# Substitutions in a minibinder against a flavin reductase

The target is a flavin reductase from Streptosporangiaceae.

Target sequence: MTSPDAFRTAMSAFASGVTVVTTMDEGGKPYGFTATSFCSVSLSPPLLLVCLAQSARCYPVFASCGRFAVSMLRDGQDEVALRFADTRADKFGAGVATQTPAGLPIVDSALCGIECSIQDRYDAGDHMLLLGRVDWVHFHSGDPLIYFNRAFHRLGSVRS

Starting binder sequence: MSGEQRRQAARLTRWAKARVAENGLEWLVAATFDDEGRWVIYLGDANDPHGTAESLTADTLAEIRRALLRWARRQKRIEEAARQ

In silico complex, binder last:
């Protein structure tokens, strides 16, 4: 079987954007986590997925929520990425979030904001996959925050 | 966050990244301020892309810099022991 270190090394070779995934509990308290395990799934219907560790403190909220939002982070939002990865932090302080049309928290000035309703959830090893049906999108101009080879990067020049 | 705070945070981030690298550590680093105006450094283990981050908080620049140095020395010992 592949060692955990070999697996993590291999996965870090796949360059990705960085997302923050957010929701609220029934009382309106916001929750969120940072994810690089994001992908487009379907155009018709419009579906995406994100993955959440079952050990995450926010796991119970995401296991029962009906909706969630995704913020694709822009270049320069490294602090936001790390803030939503910190288990202890008050993630939603300092004006970091604004709201979707349905009132979910979403990262202010992210490259792209997306609101989803839950289509399905799947347990997969030590993670849960959240399959979301996209209900709303909002775009800003700019360049993405990139994660590759264990580091944050900005896009380079277009190659010919 | 104010423009001055943004510049201060950028300087601390560069300083902290250098200290982390000098200790042979592969950690993601970003500094900022919290709602109460305290200095914060977030530290993410670059070898665990799905892992959690740690944070350091202090009231002054001198204090947060000392906290970062203490963290880096401790983390270096932990990682060296794990390789033994």
């Amino acid at each position: 079987m592949t060692s955990p270190d070999a697996f993590r090394t291999a996965m870090s070779a796949f360059a990705s954007g960085v997302t923050v995934v957010t929701t609220m509990d029934e009382g309106g308290k916001p929750y969120g986590f940072t994810a690089t395990s994001f992908c487009s799934v379907s155009l018709s219907p419009p579906l995406l997925l994100v993955c959440l560790a079952q050990s995450a403190r926010c796991y119970p909220v995401f296991a029962s929520c009906g909706r969630f939002a995704v913020s694709m982070l822009r270049d320069g939002q490294d602090e936001v990425a790390l803030r939503f990865a910190d288990t202890r932090a008050d993630k939603f302080g300092a004006g970091v979030a604004t709201q979707t049309p349905a009132g979910l928290p979403i990262v202010d000035s992210a490259l792209c904001g997306i609101e989803c309703s839950i289509q399905d959830r799947y347990d997969a090893g030590d993670h849960m996959l959240l399959l979301g049906r996209v209900d709303w999108v909002h775009f800003h101009s700019g360049d993405p925050l990139i994660y590759f080879n264990r580091a944050f990067h900005r896009l380079g020049s277009v190659r010919s | 966050m104010s423009g001055e705070q943004r510049r201060q945070a950028a300087r601390l981030t560069r300083w902290a990244k250098a200290r982390v690298a000098e200790n042979g550590l592969e950690w993601l680093v970003a500094a900022t301020f919290d709602d109460e105006g305290r200095w914060v450094i977030y530290l993410g283990d670059a070898n665990d892309p799905h892992g959690t981050a740690e944070s350091l908080t202090a009231d002054t620049l001198a204090e947060i810099r000392r906290a970062l140095l203490r963290w880096a020395r401790r983390q270096k010992r932990i990682e060296e022991a794990a390789r033994q």

All structures and effects on binding described here come from computation, not experiment.

## The binder's central loop and the strand after it

The first step combines Pro49Phe and Ser55His. Binder Pro49 rests against target Tyr147, and Ser55 hydrogen-bonds to target Asp86 and Arg88. In this variant, the predicted interaction is greatly strengthened, and both substitutions enter the running best. Phe49 reaches target Thr34, Tyr147 and Phe152, plausibly filling an aromatic patch better than proline. His55 bonds to Asp86 and lies against Arg88 and Ala89, while binder His50 gains contact with target Thr36. Neither substitution can be credited alone.

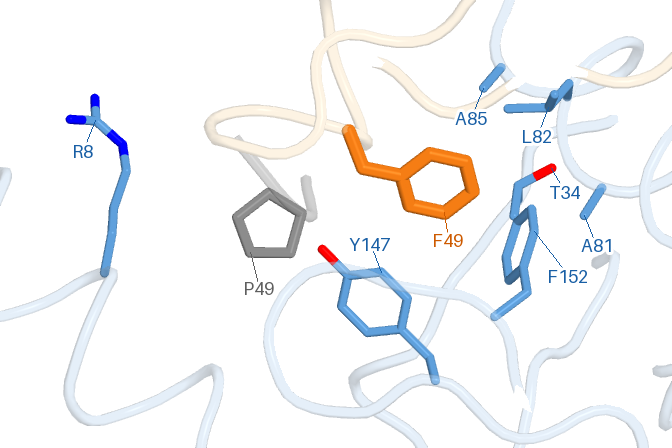
Pro49Phe near target Thr34, Tyr147 and Phe152, with the old side chain gray, the new one orange and target residues blue. Only one of the repeated predictions is pictured each time, with dashes for its possible hydrogen bonds; a bond that most other predictions lack is treated as absent in the text.

## Around target Arg150

Asn47Arg replaces a binder loop residue that touches and hydrogen-bonds to target Arg150. Set against the running best, the variant is a stronger predicted binder and is carried forward. Arg47 keeps the packing but loses the hydrogen bond, so the contacts do not explain the gain.

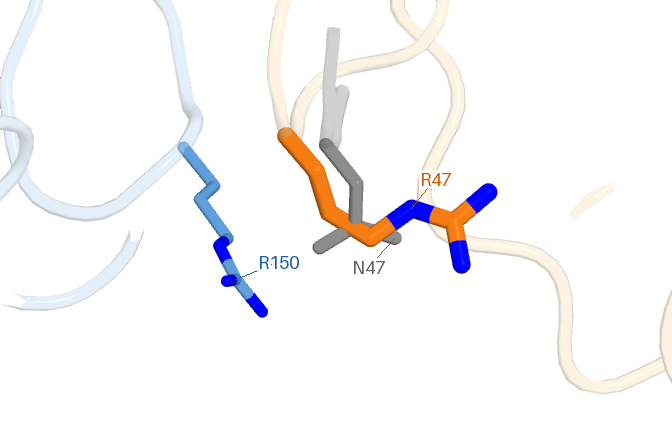
Asn47Arg beside target Arg150.

Glu26Asp shortens a binder loop side chain that forms a salt bridge with target Arg150. Once it is introduced, the binder is predicted to be weaker, and Glu26 stays. The bridge survives, although binder Asp35 loses contact with target Gly93. Glutamate's extra reach may allow a less strained pairing.

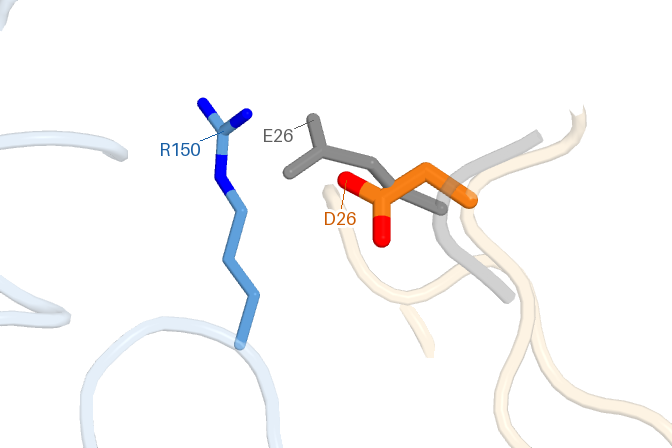
Glu26Asp beside target Arg150.

## Target Thr36 and the stretch from Asp78 to Ala89

His50Asn alters the binder loop residue that contacts and hydrogen-bonds to target Thr36. In this variant, the modelled interaction is greatly weakened, so His50 remains. Asn50 only grazes target Phe33, Thr34 and Ala85; though polar, it is probably too short to engage Thr36.

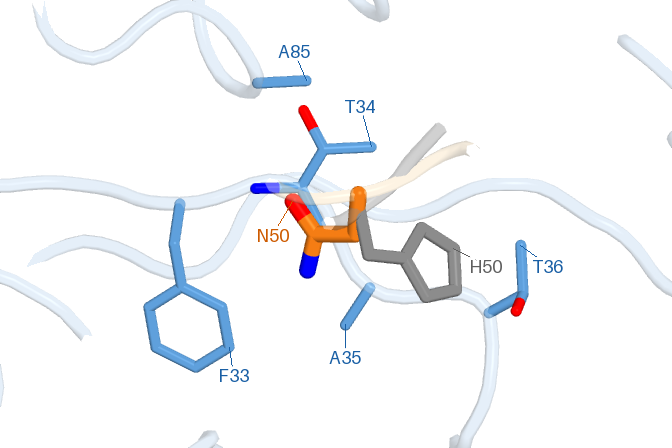
His50Asn near target Phe33, Thr34, Thr36 and Ala85.

Ala30Tyr enlarges a residue of the binder's first strand that sits against target Asp78 and Glu79. Compared with the running best, the variant is a much weaker predicted binder and is dropped. Tyr30 meets the same residues, while contacts shift at binder Phe49 and Asp35. The ring may nudge the binder out of position.

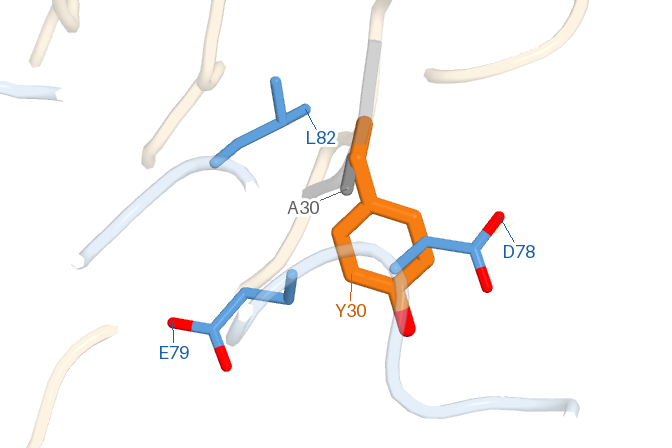
Ala30Tyr near target Asp78, Glu79 and Leu82.

The next step pairs Ala53Asn with His55Pro. Binder Ala53 lies against target Ala85 and Asp86, and His55 bonds to Asp86 and contacts Arg88 and Ala89. Once both are introduced, predicted binding becomes far weaker, and neither is kept. The new residues scarcely reach the target, and binder His50 loses Thr36. Proline lacks both a backbone NH and a polar side chain, which could explain the missing Asp86 bonds, but either substitution may be responsible.

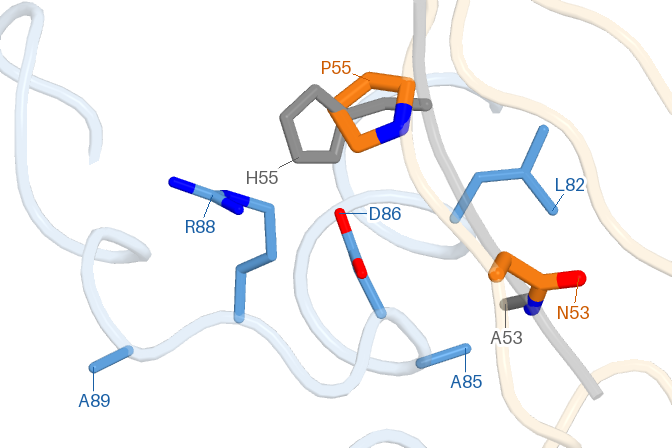
Ala53Asn and His55Pro near target Ala85, Asp86, Arg88 and Ala89.

Gly44Phe adds a ring in the binder's second strand, where glycine only brushes target Leu82. In this variant, the computed interaction is greatly weakened, and Gly44 stays. Phe44 contacts target Leu82 and Ala85, but binder Leu28 loses Ala151, Phe49 loses Phe152, and His50 loses its hydrogen bond to Thr36. The ring seems to wedge the surfaces apart.

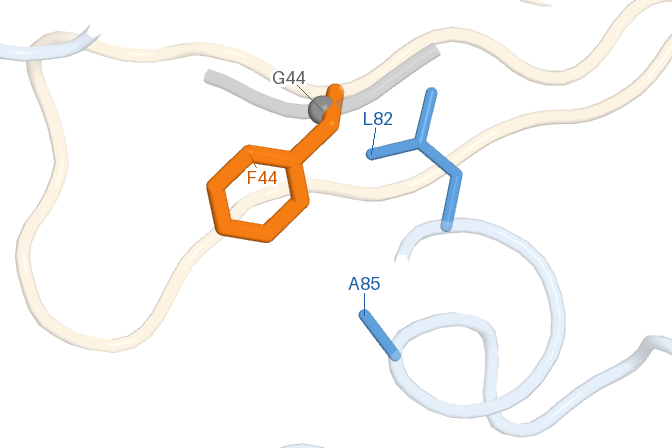
Gly44Phe beside target Leu82 and Ala85.

Glu54Arg reverses the charge of a residue in the binder's third strand that has only marginal contact with target Asp86. Set against the running best, the variant is predicted to bind about equally and is not adopted. Arg54 is just as peripheral, so its charge probably matters little. Binder Phe49 and His50 also lose Thr36, a caution against reading too much into one modelled contact.

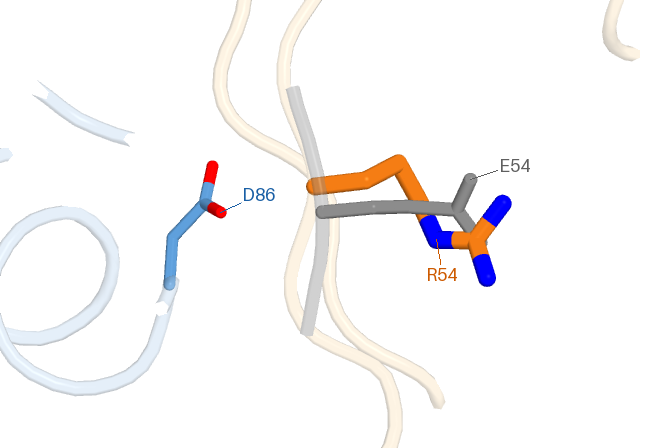
Glu54Arg near target Asp86.

His55Glu changes the neighbouring binder residue, which bonds to target Asp86 and lies against Arg88 and Ala89. Once it is introduced, the binder is expected to be much weaker, so His55 is retained. Glu55 loses these contacts and brings a negative charge close to Asp86, probably trading hydrogen bonding for repulsion.

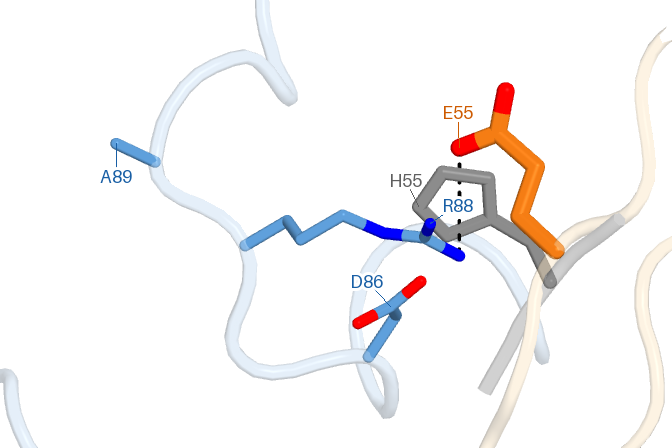
His55Glu near target Asp86, Arg88 and Ala89.

Ala53Glu replaces the small binder loop residue nestled against target Ala85 and Asp86. In this variant, the predicted interaction is greatly weakened, and Ala53 stays. Glu53 touches the same residues, but binder His50 loses Thr36, as in the Asn53 variant. A larger side chain may disturb the loop, and an acid is an unlikely partner for Asp86.

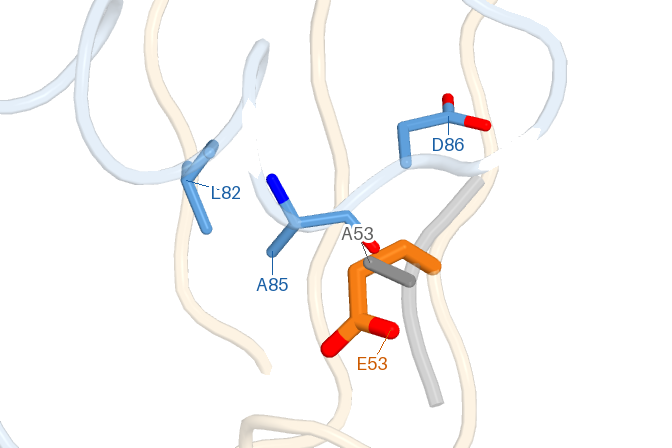
Ala53Glu near target Leu82, Ala85 and Asp86.

Gly44Pro and Glu54Leu together change binder residues that lightly touch target Leu82 and Asp86, respectively. Against the running best, the variant is a far weaker predicted binder and is discarded. No reliable bound arrangement emerges, so contacts cannot be assigned. Proline often disrupts strands and is the likelier cause, though the effects are not separated.

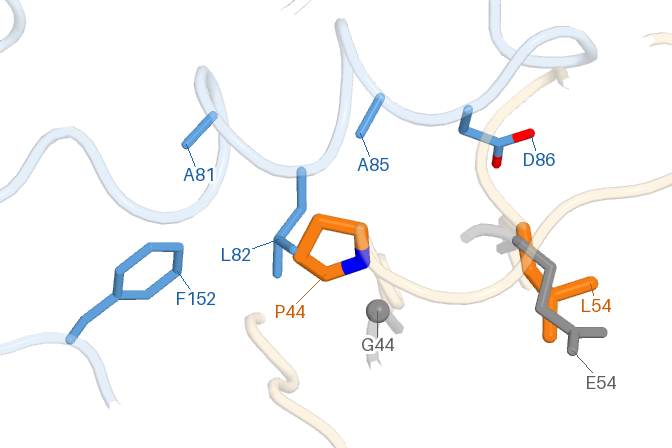
Gly44Pro and Glu54Leu laid onto the earlier design's pose, near target Leu82, Ala85 and Asp86.

## Binder loops facing Ala94, Arg150 and Thr36

Asp35Asn comes together with Arg47Glu. Binder Asp35 contacts target Gly93 and bonds to the Ala94 backbone, close to the like-charged Asp90; Arg47 rests on target Arg150. Once both are introduced, predicted binding becomes much weaker, and neither is carried forward. Asn35 keeps the Ala94 bond and removes the like-charge pairing, while Glu47 forms a salt bridge with Arg150. Both look helpful, but Glu47 also approaches target Asp5, and repulsion there may contribute. The cause remains unresolved.

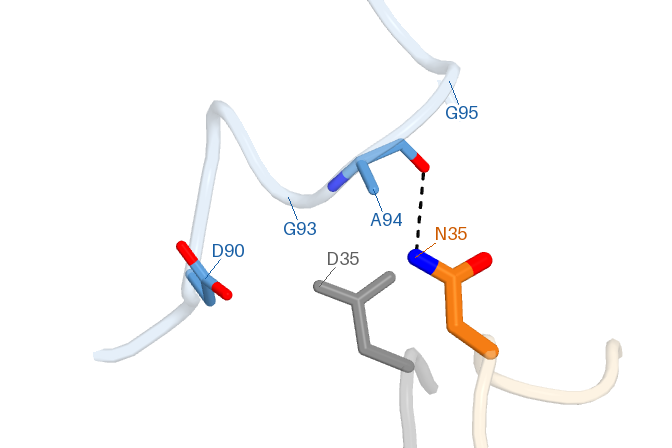
Asp35Asn near target Asp90, Gly93 and Ala94.

The following step combines the reversion Arg47Asn with His50Tyr, at binder residues that contact target Arg150 and hydrogen-bond to target Thr36, respectively. In this variant, the modelled interaction is weakened, and the running best stands. Asn47 still touches Arg150, whereas Tyr50 merely skims target Thr34, Thr36 and Ala85. Undoing the earlier gain at position 47 could itself explain the result, so tyrosine's share is uncertain.

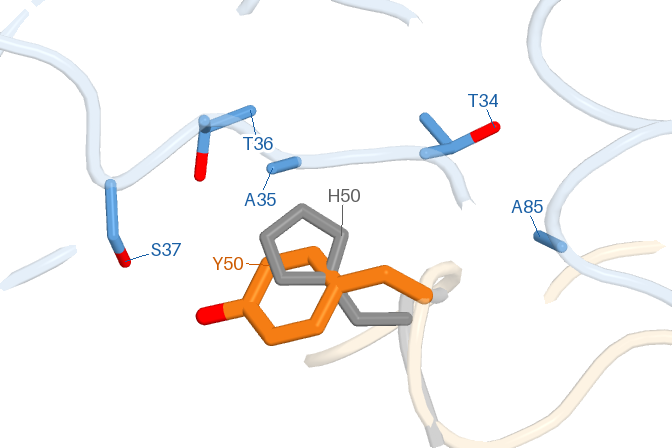
His50Tyr near target Thr34, Thr36 and Ala85.

His50Glu again replaces the binder histidine bonded to target Thr36. The variant, set against the running best, is a stronger predicted binder and takes its place. Glu50 contacts target Ala35 and hydrogen-bonds to both the backbone and side chain of Thr36. Its flexible carboxylate probably reaches these donors better than histidine, short asparagine or bulky tyrosine.

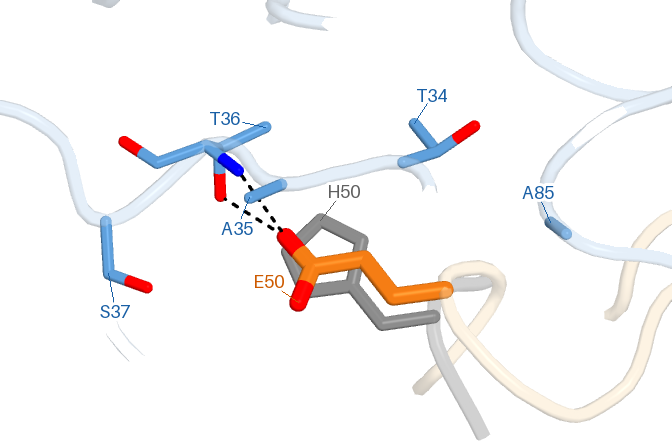
His50Glu beside target Ala35, Thr36 and Ser37.

## The binder's strands and first helix

Gly44Ser adds a small side chain where the binder's glycine brushes target Leu82. Once it is introduced, the binder is predicted to be weaker, and glycine stays. Ser44 makes no more than the same faint contact. Together with the phenylalanine and proline variants, this suggests that the site has little room or needs glycine's backbone freedom.

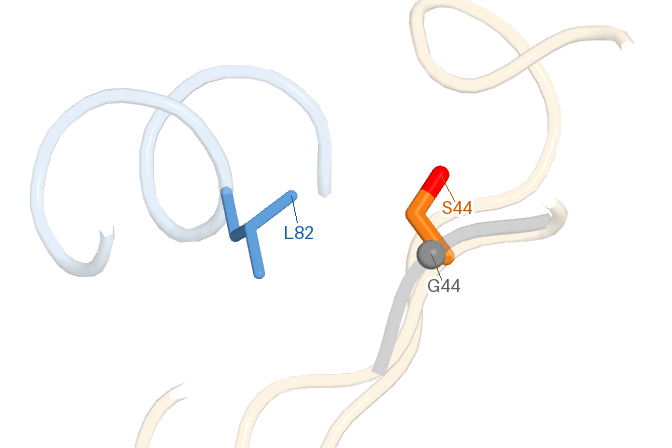
Gly44Ser beside target Leu82.

Gly3Pro and Thr57Val alter the binder's first helix and third strand, at residues with no consistent target contact. In this variant, the predicted interaction is essentially preserved, and neither substitution is adopted. Both new residues also stay clear of the target, which probably accounts for the lack of effect.

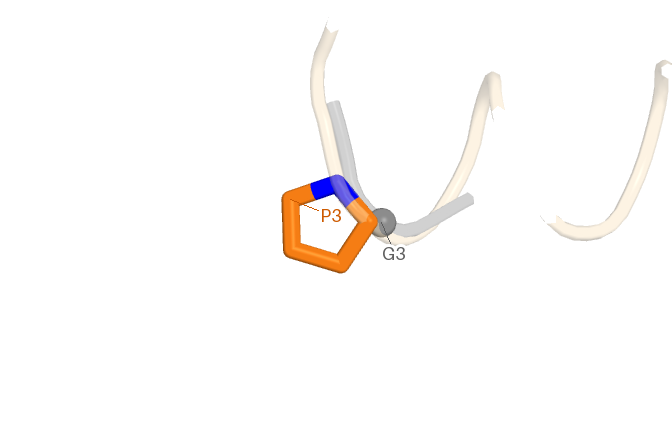
Gly3Pro, with no target residue close enough to be drawn.

## What the target asks of a binder

The best design overall carries Asn47Arg, Pro49Phe, His50Glu and Ser55His. It is predicted to bind far more strongly than the starting design, with a confidently modelled interface.

Final binder sequence: MSGEQRRQAARLTRWAKARVAENGLEWLVAATFDDEGRWVIYLGDARDFEGTAEHLTADTLAEIRRALLRWARRQKRIEEAARQ

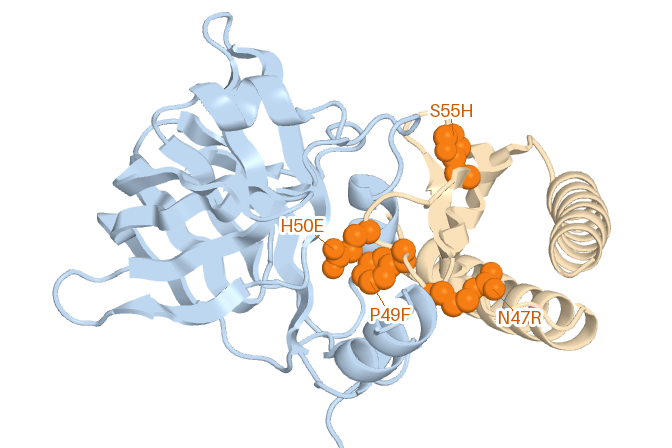
The final complex, with the target pale blue, the binder pale orange and side chains that differ from the start as orange spheres.

The predictions favor glutamate at binder position 50 to accept hydrogen bonds from target Thr36. They also favor the pair of an aromatic Phe49, against target Tyr147 and Phe152, and His55, bonded to target Asp86. Around target Arg150, they prefer the longer Glu26 and Arg47 to aspartate and asparagine.

Binder Leu28 and Tyr42 cover target Leu82, and binder Asp48 forms a salt bridge with target Arg8, although none of these positions is varied here.

The predictions favor keeping binder Ala30, Gly44 and Ala53 small, and avoiding acids at positions 53 and 55 beside target Asp86. They also caution against proline in the contacting strands, though it appears there only in paired substitutions. An extra contact or salt bridge does not by itself improve predicted binding, so each is best weighed against what the rest of the interface loses.